# An antibody Fv against a PadR family regulator

Our target is a PadR family transcriptional regulator from Bacillales: MNNKVALTESIYYILLSLEEPLHGYGIIQKINRLSNDRIDMAAGTLYGALNTLIKKEWIELVSENGPKGKKEYQITDIGIEVLQQEILRLKELVTNGDLYLRGELY

Our starting binder is an antibody Fv: VH: QVQLQESGPGLVKPSETLSLTCTVSGGFLFGYYLSWVRQPPGKGLEWIGYIKHNGKTSYNPSLKSRLTISVDMSKSQFSLTLSSATAADTAVYYCARMDQVKAVVQAGYWGQGTLVTVSS VL: DIVMTQSPLSLPVTPGEPASISCRSSQSLVSKYGHISLAWYLQKPGQSPQLLIYLASKRASGVPDRFSGSGSGTDFTLKISRVEAEDVGVYYCMQTLQEPFTFGQGTRLEIK

Backbone model:
């Protein structure tokens, strides 16, 4: 798979939040906590992103009618691979940025 | 291609500590259950326990008092120690990476296994 | 602990004939999400176990169509529609509904 598309920050955090199954409001809360209160995602924006991620098979619906009727989502193996490639991309960016700040980037 | 490989001493003396390491190549540790399973010669499979990347563990109660599983994300390795070894611990030891589908866990990748003999 | 009981423990089969292996759990394997936490593994002679079936009925990648899994609740079956020589080995069912994860005793399939 040639994966050269950078993830948006929102997609990145959604994938990070779904190691274990989680429902939509729980995802919003976890993203807020992970971002140190910087990101406060609106519900409509979240559910649009979740639908897109399901179509891409990066996440899956693990329960349609769980207890209390809440849908729960979890990252798939495809999604983990996408996340891994994004982490590698970000490490390259940080490494080169650090080299620049030390005067060692050529 | 994900590959798992067990390594460690094949012979352990009674009362000493059994120690094994699983090296994962061609794949990722994050998001998986990193598991150990053993099989005494000529017998069935017994689940030992797992560790997740964040250090969370679960141990078979039959072994829990002697068992430690650990992970080193930087080396892409996870390890098993079993203290106070006895002849009953003689087995082929497998490491496995378990994934989730619909929140159900199964072992899609296994190491080749390594025989550990506990003998004086 | 969930006890997994397989039968038969030894299964001699004529090549080309069907085979059926039973696995029974001491309690339901249906998760809180409604999915069945039951998998089947084959350990060929001298090899590591390999995943055949997960979620009770889903074939793992590369597993031939002649393998099928079925069942619900506490009663599960692995079927081989036409046994081939390469199917020789020990078959294990495994539950992962609750810890400790447990295997059946194994069913040794042999060509007679």

The site spans a helical face around Asp77, Ile80 and Gln84, strands carrying Glu60 to Ser63, Glu72 and Gln74, and a loop containing Glu19, Glu20 and Pro21. Binder residues are labelled HC or LC, for heavy or light chain, and numbered sequentially along each; unlabelled residues are the target's. Every structure and outcome we discuss is computed, not measured.

We compare each mutant with the baseline, the best design so far.

## The helical face and the acidic loop

We begin with HC F28S, replacing a ring that lies against Ile80 and Gln84. The prediction classes it as strongly affinity-reducing. No reliable pose emerges, probably because serine cannot cover that greasy helical surface.

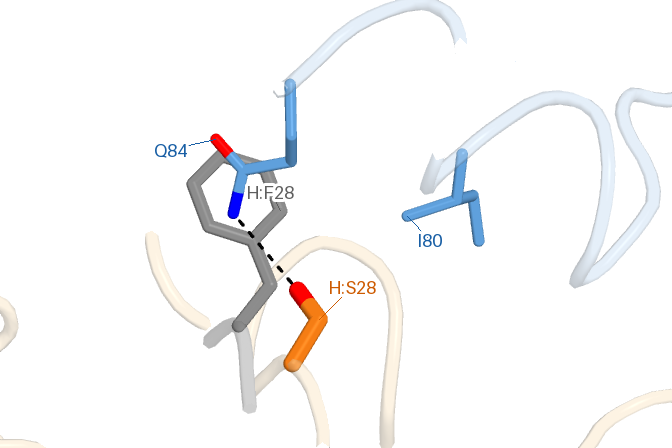
HC F28S near Ile80 and Gln84, with the old side chain gray, the new one orange and target residues blue. Here and below, any dashes link polar atoms that lie close in one sampled model; the description keeps to bonds found in a majority of the models.

HC G31E adds a side chain where glycine grazes Glu19 and Ile80. It seems, in the model, to hurt binding badly. The pose becomes uncertain; an acid plausibly suits neither an acidic neighbour nor a hydrophobic one.

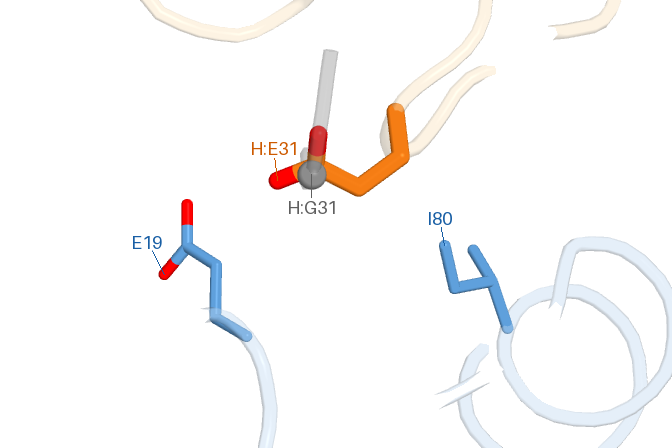
HC G31E near Glu19 and Ile80.

HC K52L replaces the lysine that forms salt bridges with Glu19 and Glu20. Against the baseline, predicted binding is far weaker. The model cannot settle on a pose, likely because leucine leaves those acids without their positive partner.

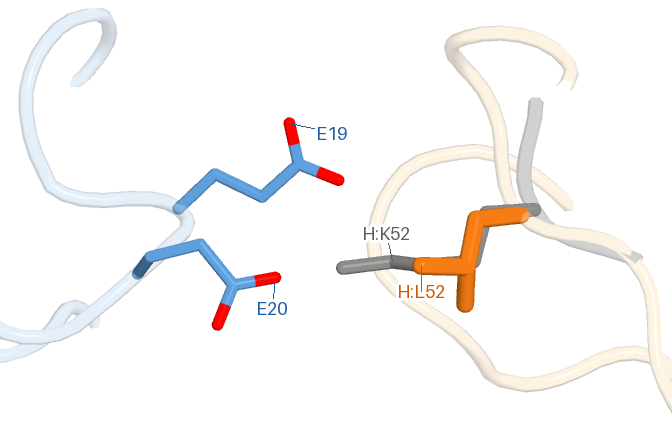
HC K52L near Glu19 and Glu20, laid onto the earlier pose.

In HC F30V+Y32H, the phenylalanine brushes Ile80 and Leu83, while the tyrosine rests on Asp77 and Ile80. Predicted affinity comes out flat. HC Val30 just reaches Ile80, HC His32 just reaches Asp77, and HC Lys52 loses its bridge to Glu19. Apparently neither original ring is essential here, but we keep the baseline.

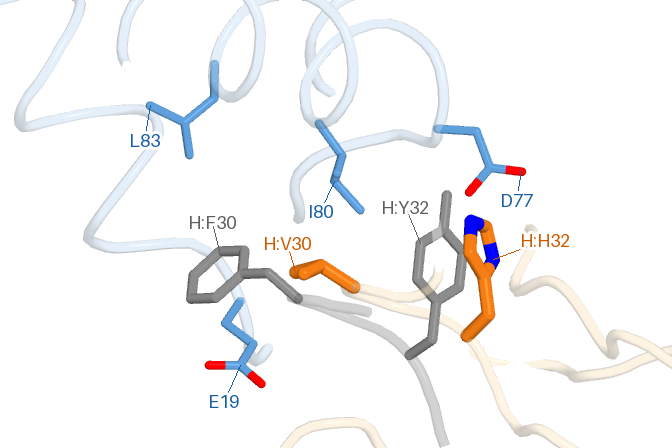
HC F30V+Y32H near Glu19, Asp77, Ile80 and Leu83.

## Across the strands and the helix

Now take HC A103Y + LC Y33L. The alanine skims Pro21, Val62 and Gln74; the tyrosine covers Pro21, Val62, Ser63 and Glu72, hydrogen-bonding to the last. We'd expect far weaker binding from this mutant. It has no dependable pose, and either crowding at HC 103 or losing the LC ring could be responsible.

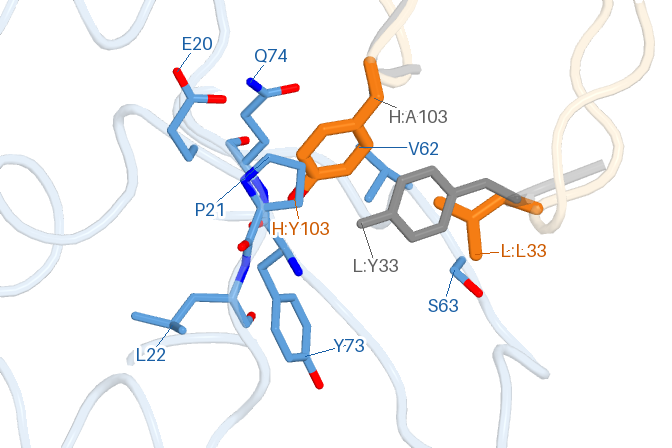
HC A103Y + LC Y33L near Pro21, Val62, Ser63 and Gln74, laid onto the earlier pose.

HC F28E+V101L changes the ring on Ile80 and Gln84, plus a valine that grazes Glu60. All told, predicted binding is much weaker, with no clear placement. Putting charge against Ile80 looks unfavourable, though we cannot separate the edits.

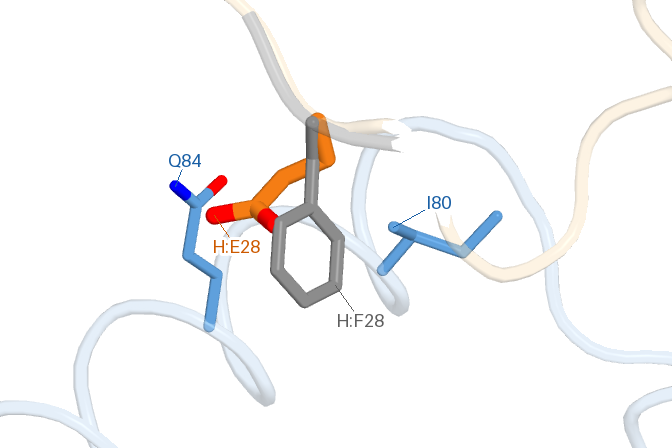
HC F28E near Ile80 and Gln84, laid onto the earlier pose.

HC F30L+V101M alters light contacts, with Ile80 and Leu83 and with Glu60, respectively. It is classed as sharply reducing predicted affinity, and the pose is unresolved. Both edits stay hydrophobic, and the contacts don't explain the loss.

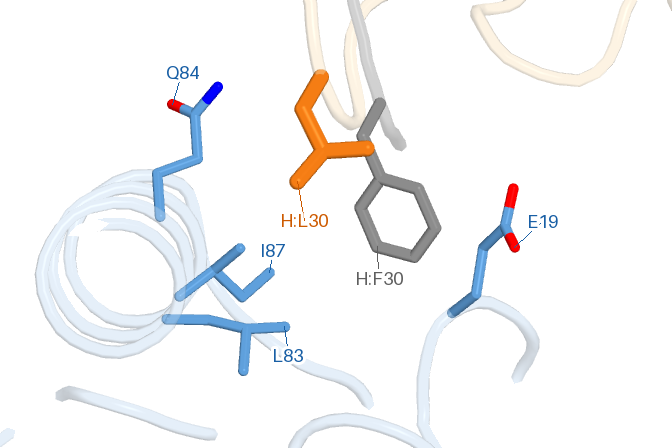
HC F30L near Glu19, Leu83, Gln84 and Ile87.

HC F28L + LC Y33K replaces both the ring on Ile80 and Gln84 and the ring over Pro21 and Val62. This seems to hurt modelled binding. No trustworthy pose appears; perhaps flexible side chains substitute poorly for those broad faces.

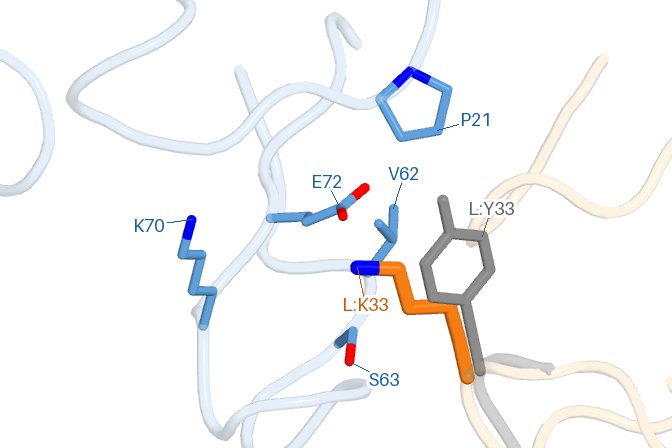
LC Y33K near Pro21, Val62, Ser63 and Glu72, laid onto the earlier pose.

HC F28I + LC Y33P edits the same rings, on the helix and the strands. Beside the baseline, it is predicted to be far weaker, again without a firm pose. Isoleucine offers less surface, and proline may distort the LC loop.

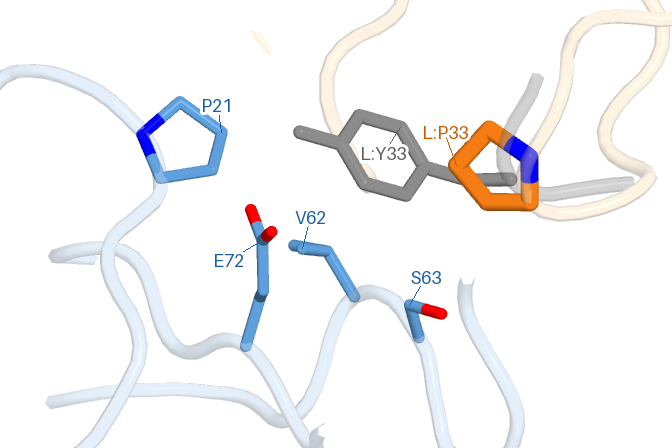
LC Y33P near Pro21, Val62, Ser63 and Glu72, laid onto the earlier pose.

HC Y33E+V101Y involves the heavy chain's own Tyr33, which grazes Glu20, and the valine beside Glu60. Predicted affinity goes down, and the placement is uncertain. Repulsion from Glu20 is one candidate, the added bulk another.

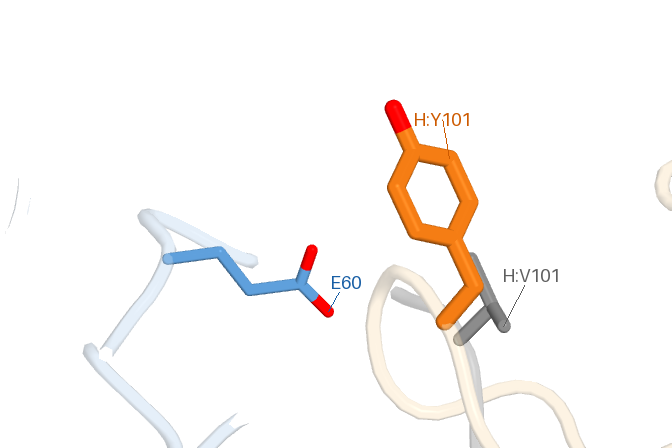
HC V101Y near Glu60.

## The lysines and their neighbours

HC K102I replaces a residue that hydrogen-bonds to Glu60 through its own backbone and also bonds to the backbone of Leu61. We'd expect much weaker binding here. No convincing pose forms, perhaps because a branched, nonpolar side chain fits this polar strand edge poorly.

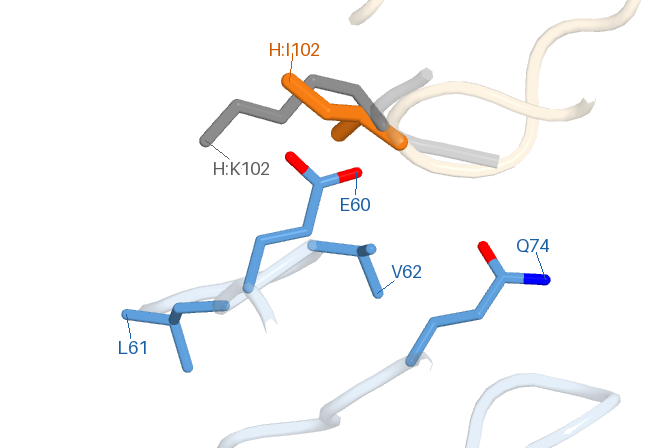
HC K102I near Glu60, Leu61, Val62 and Gln74, laid onto the earlier pose.

HC K52L+V105P changes the partner of Glu19 and Glu20, along with a valine that has no steady target contact. Overall, the mutant is predicted to bind far more weakly, with no settled pose. HC K52L did that alone, so the proline evidently offers no rescue.

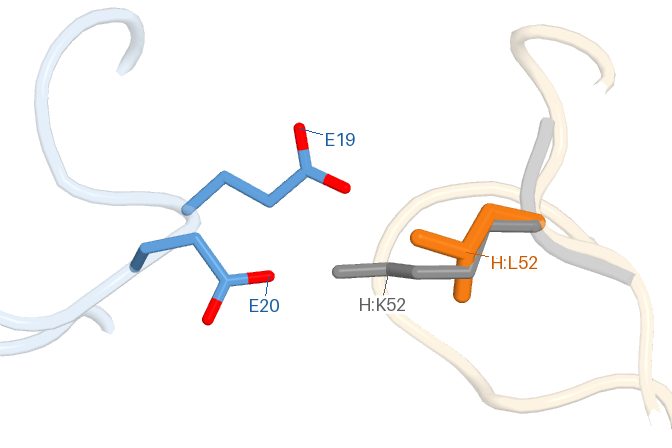
HC K52L near Glu19 and Glu20, laid onto the earlier pose.

## The first loop of each chain

HC Y32S + LC Y33M replaces the tyrosine on Asp77 and Ile80 and the tyrosine spanning Pro21, Val62, Ser63 and Glu72. The prediction classes it as affinity-enhancing, and it becomes our baseline.

The pose shifts. HC Ser32 makes no steady contact, while LC Met33 lies against Leu61 and Val62. HC Phe28 gains Ile87, and HC Phe30 gains Leu16 and Glu19. HC Asp99 moves away from the like-charged Asp77, though HC Lys52 loses Glu19 and HC Lys102 loses its backbone bond to Glu60. The new seating may explain the gain, but neither edit can claim it alone.

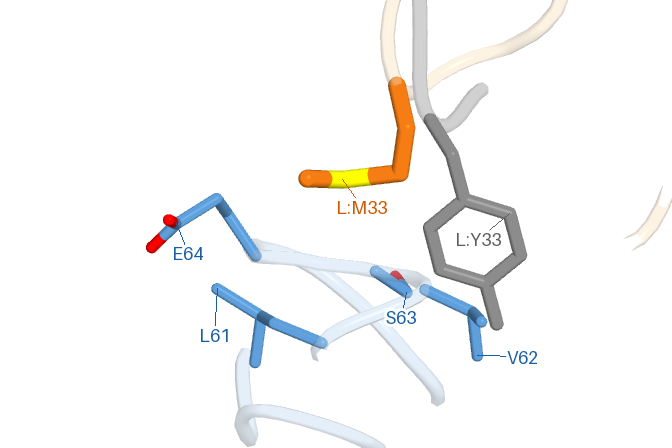
LC Y33M near Leu61, Val62 and Ser63, with the old binder laid onto the new pose.

Next comes HC G31F+V101K. In this baseline, the glycine's backbone hydrogen-bonds to Glu19 and the valine grazes Asp77. The pair seems to help modelled binding, so we carry both forward.

The pose moves again. HC Phe31 nestles against Glu19, Ile75, Ile80 and Leu83, and HC Lys101 forms a salt bridge with Asp77. HC Lys52 regains Glu19, and the HC Gly27 backbone bonds to Gln84. HC Phe28 trades Gln84 and Ile87 for Asp77, while HC Phe30 releases Leu16. Hydrophobic burial and charge pairing could both contribute.

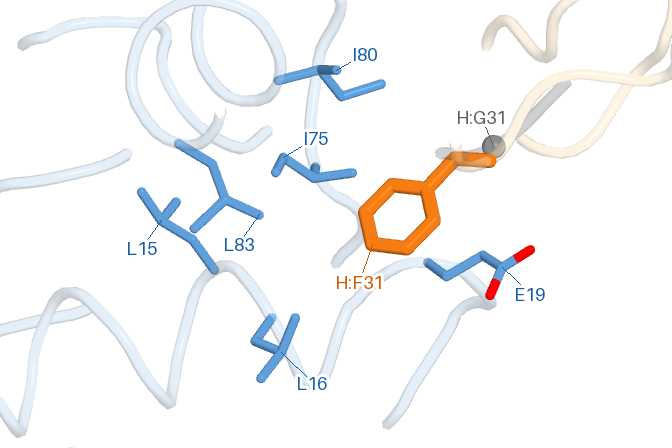
HC G31F near Glu19, Ile75, Ile80 and Leu83.

HC F31V changes just that ring among Glu19, Ile75, Ile80 and Leu83. Against the baseline, predicted binding is far weaker, and the pose is in doubt. Valine probably cannot fill the space this arrangement gives the ring, and it also lacks the backbone freedom of the original glycine.

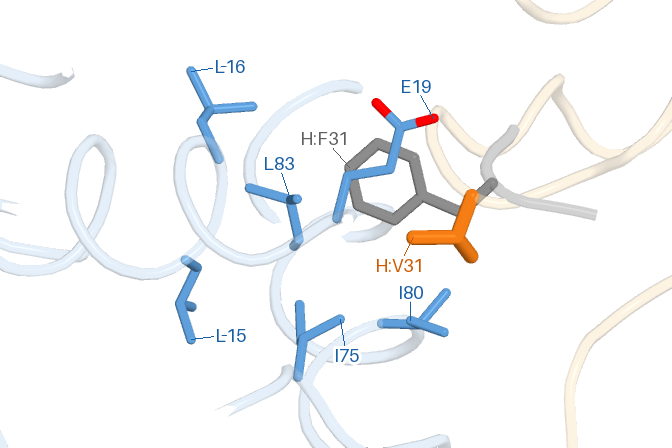
HC F31V near Glu19, Ile75, Ile80 and Leu83.

LC M33Y restores the original residue where methionine now touches Pro21, Val62, Ser63, Pro67 and Glu72. Predicted affinity goes up, giving us a new baseline. Tyrosine touches the same residues, LC Lys32 gains Pro67, and HC Asp99 comes near Asp77 again. A flat, rigid ring likely covers this patch better than a flexible chain.

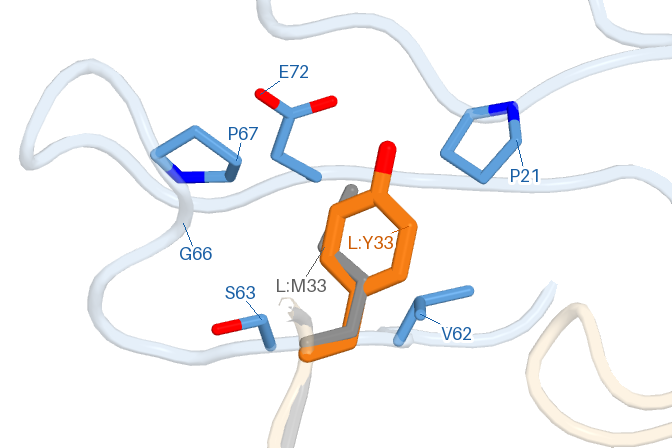
LC M33Y near Pro21, Val62, Ser63, Pro67 and Glu72.

## Around Gln74 and Asp77

In HC F28S+Q100R, the ring lies on Asp77, Ile80 and Glu81, while the glutamine hydrogen-bonds to Glu20 and Gln74. We'd expect weaker binding than the baseline's.

HC Ser28 touches and bonds to Gln84. HC Arg100 stays against Gln74 but bonds to the backbones of Glu19 and Ile75. HC Gly27 loses its bond to Gln84, and packing is lost between HC Lys102 and Glu60 and between HC Ala103 and Pro21. The new bonds apparently don't repay these losses, whichever edit is responsible.

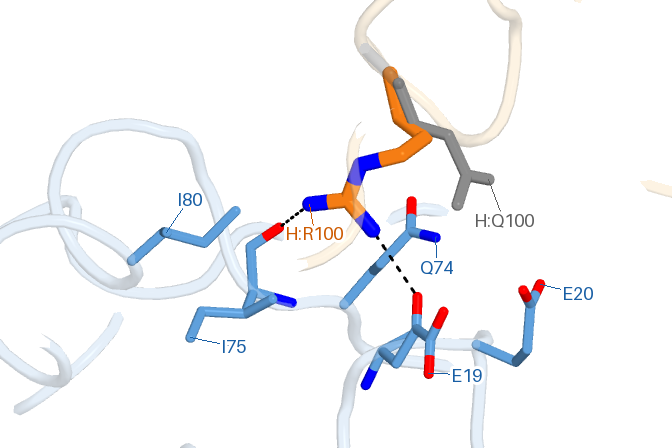
HC Q100R near Glu19, Glu20, Gln74 and Ile75.

HC D99K reverses a negative charge sitting close to Asp77. All told, this mutant is predicted to bind more weakly.

The salt bridge to Asp77 does form, and HC Tyr33 gains a bond to Glu20. But HC Phe28 slides from Asp77 to Gln84, HC Gly27 loses its bond, and HC Gln100 stops lying against Gln74. With HC Lys101 already serving Asp77 in the baseline, another lysine may disturb more than it adds.

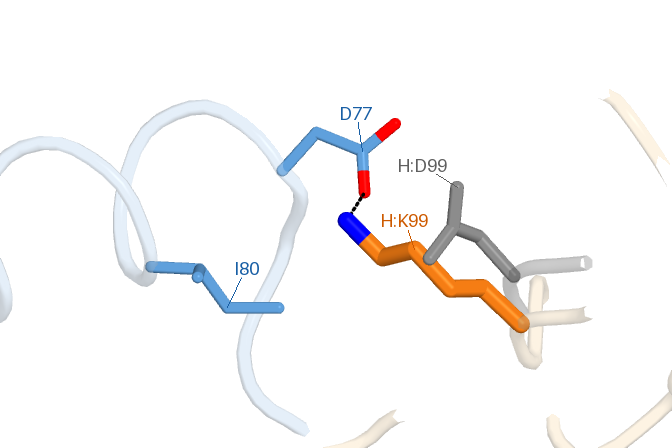
HC D99K near Asp77 and Ile80.

## What this target wants

The best design carries HC G31F+Y32S+V101K, with LC Tyr33 restored. It is predicted to bind far better than the start, with a confidently modelled interface.

Here is its sequence: VH: QVQLQESGPGLVKPSETLSLTCTVSGGFLFFSYLSWVRQPPGKGLEWIGYIKHNGKTSYNPSLKSRLTISVDMSKSQFSLTLSSATAADTAVYYCARMDQKKAVVQAGYWGQGTLVTVSS VL: DIVMTQSPLSLPVTPGEPASISCRSSQSLVSKYGHISLAWYLQKPGQSPQLLIYLASKRASGVPDRFSGSGSGTDFTLKISRVEAEDVGVYYCMQTLQEPFTFGQGTRLEIK

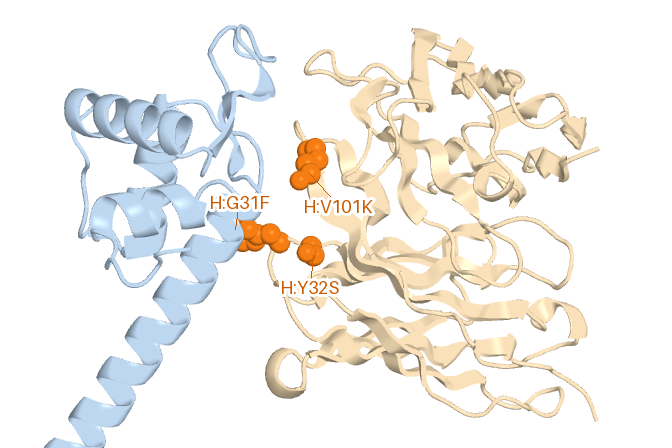
The whole final complex, target pale blue and binder pale orange, with side chains that differ from the start as orange spheres.

The predictions favour aromatic cover for the hydrophobic patches: HC Phe28 and HC Phe31 around Ile80, and LC Tyr33 over Pro21, Val62 and Pro67. HC Phe30 adds contact with Leu83 and Ile87, though its ring was dispensable in an early mutant. HC 32 can be small.

They also favour well-placed lysines: HC Lys52 at Glu19 and Glu20, HC Lys101 at Asp77, and HC Lys102 along Glu60 and Leu61. Hydrogen bonds from HC Gln100 to Glu20 and Gln74, and from LC His35 to the Val62 backbone, complete the picture.

They argue against shrinking HC Phe28, putting glutamate or valine at HC 31, or making HC 52 or HC 102 hydrophobic. And although the site is acidic, they favour leaving HC Asp99 in place over a lysine, whose extra salt bridge comes with lost contacts nearby.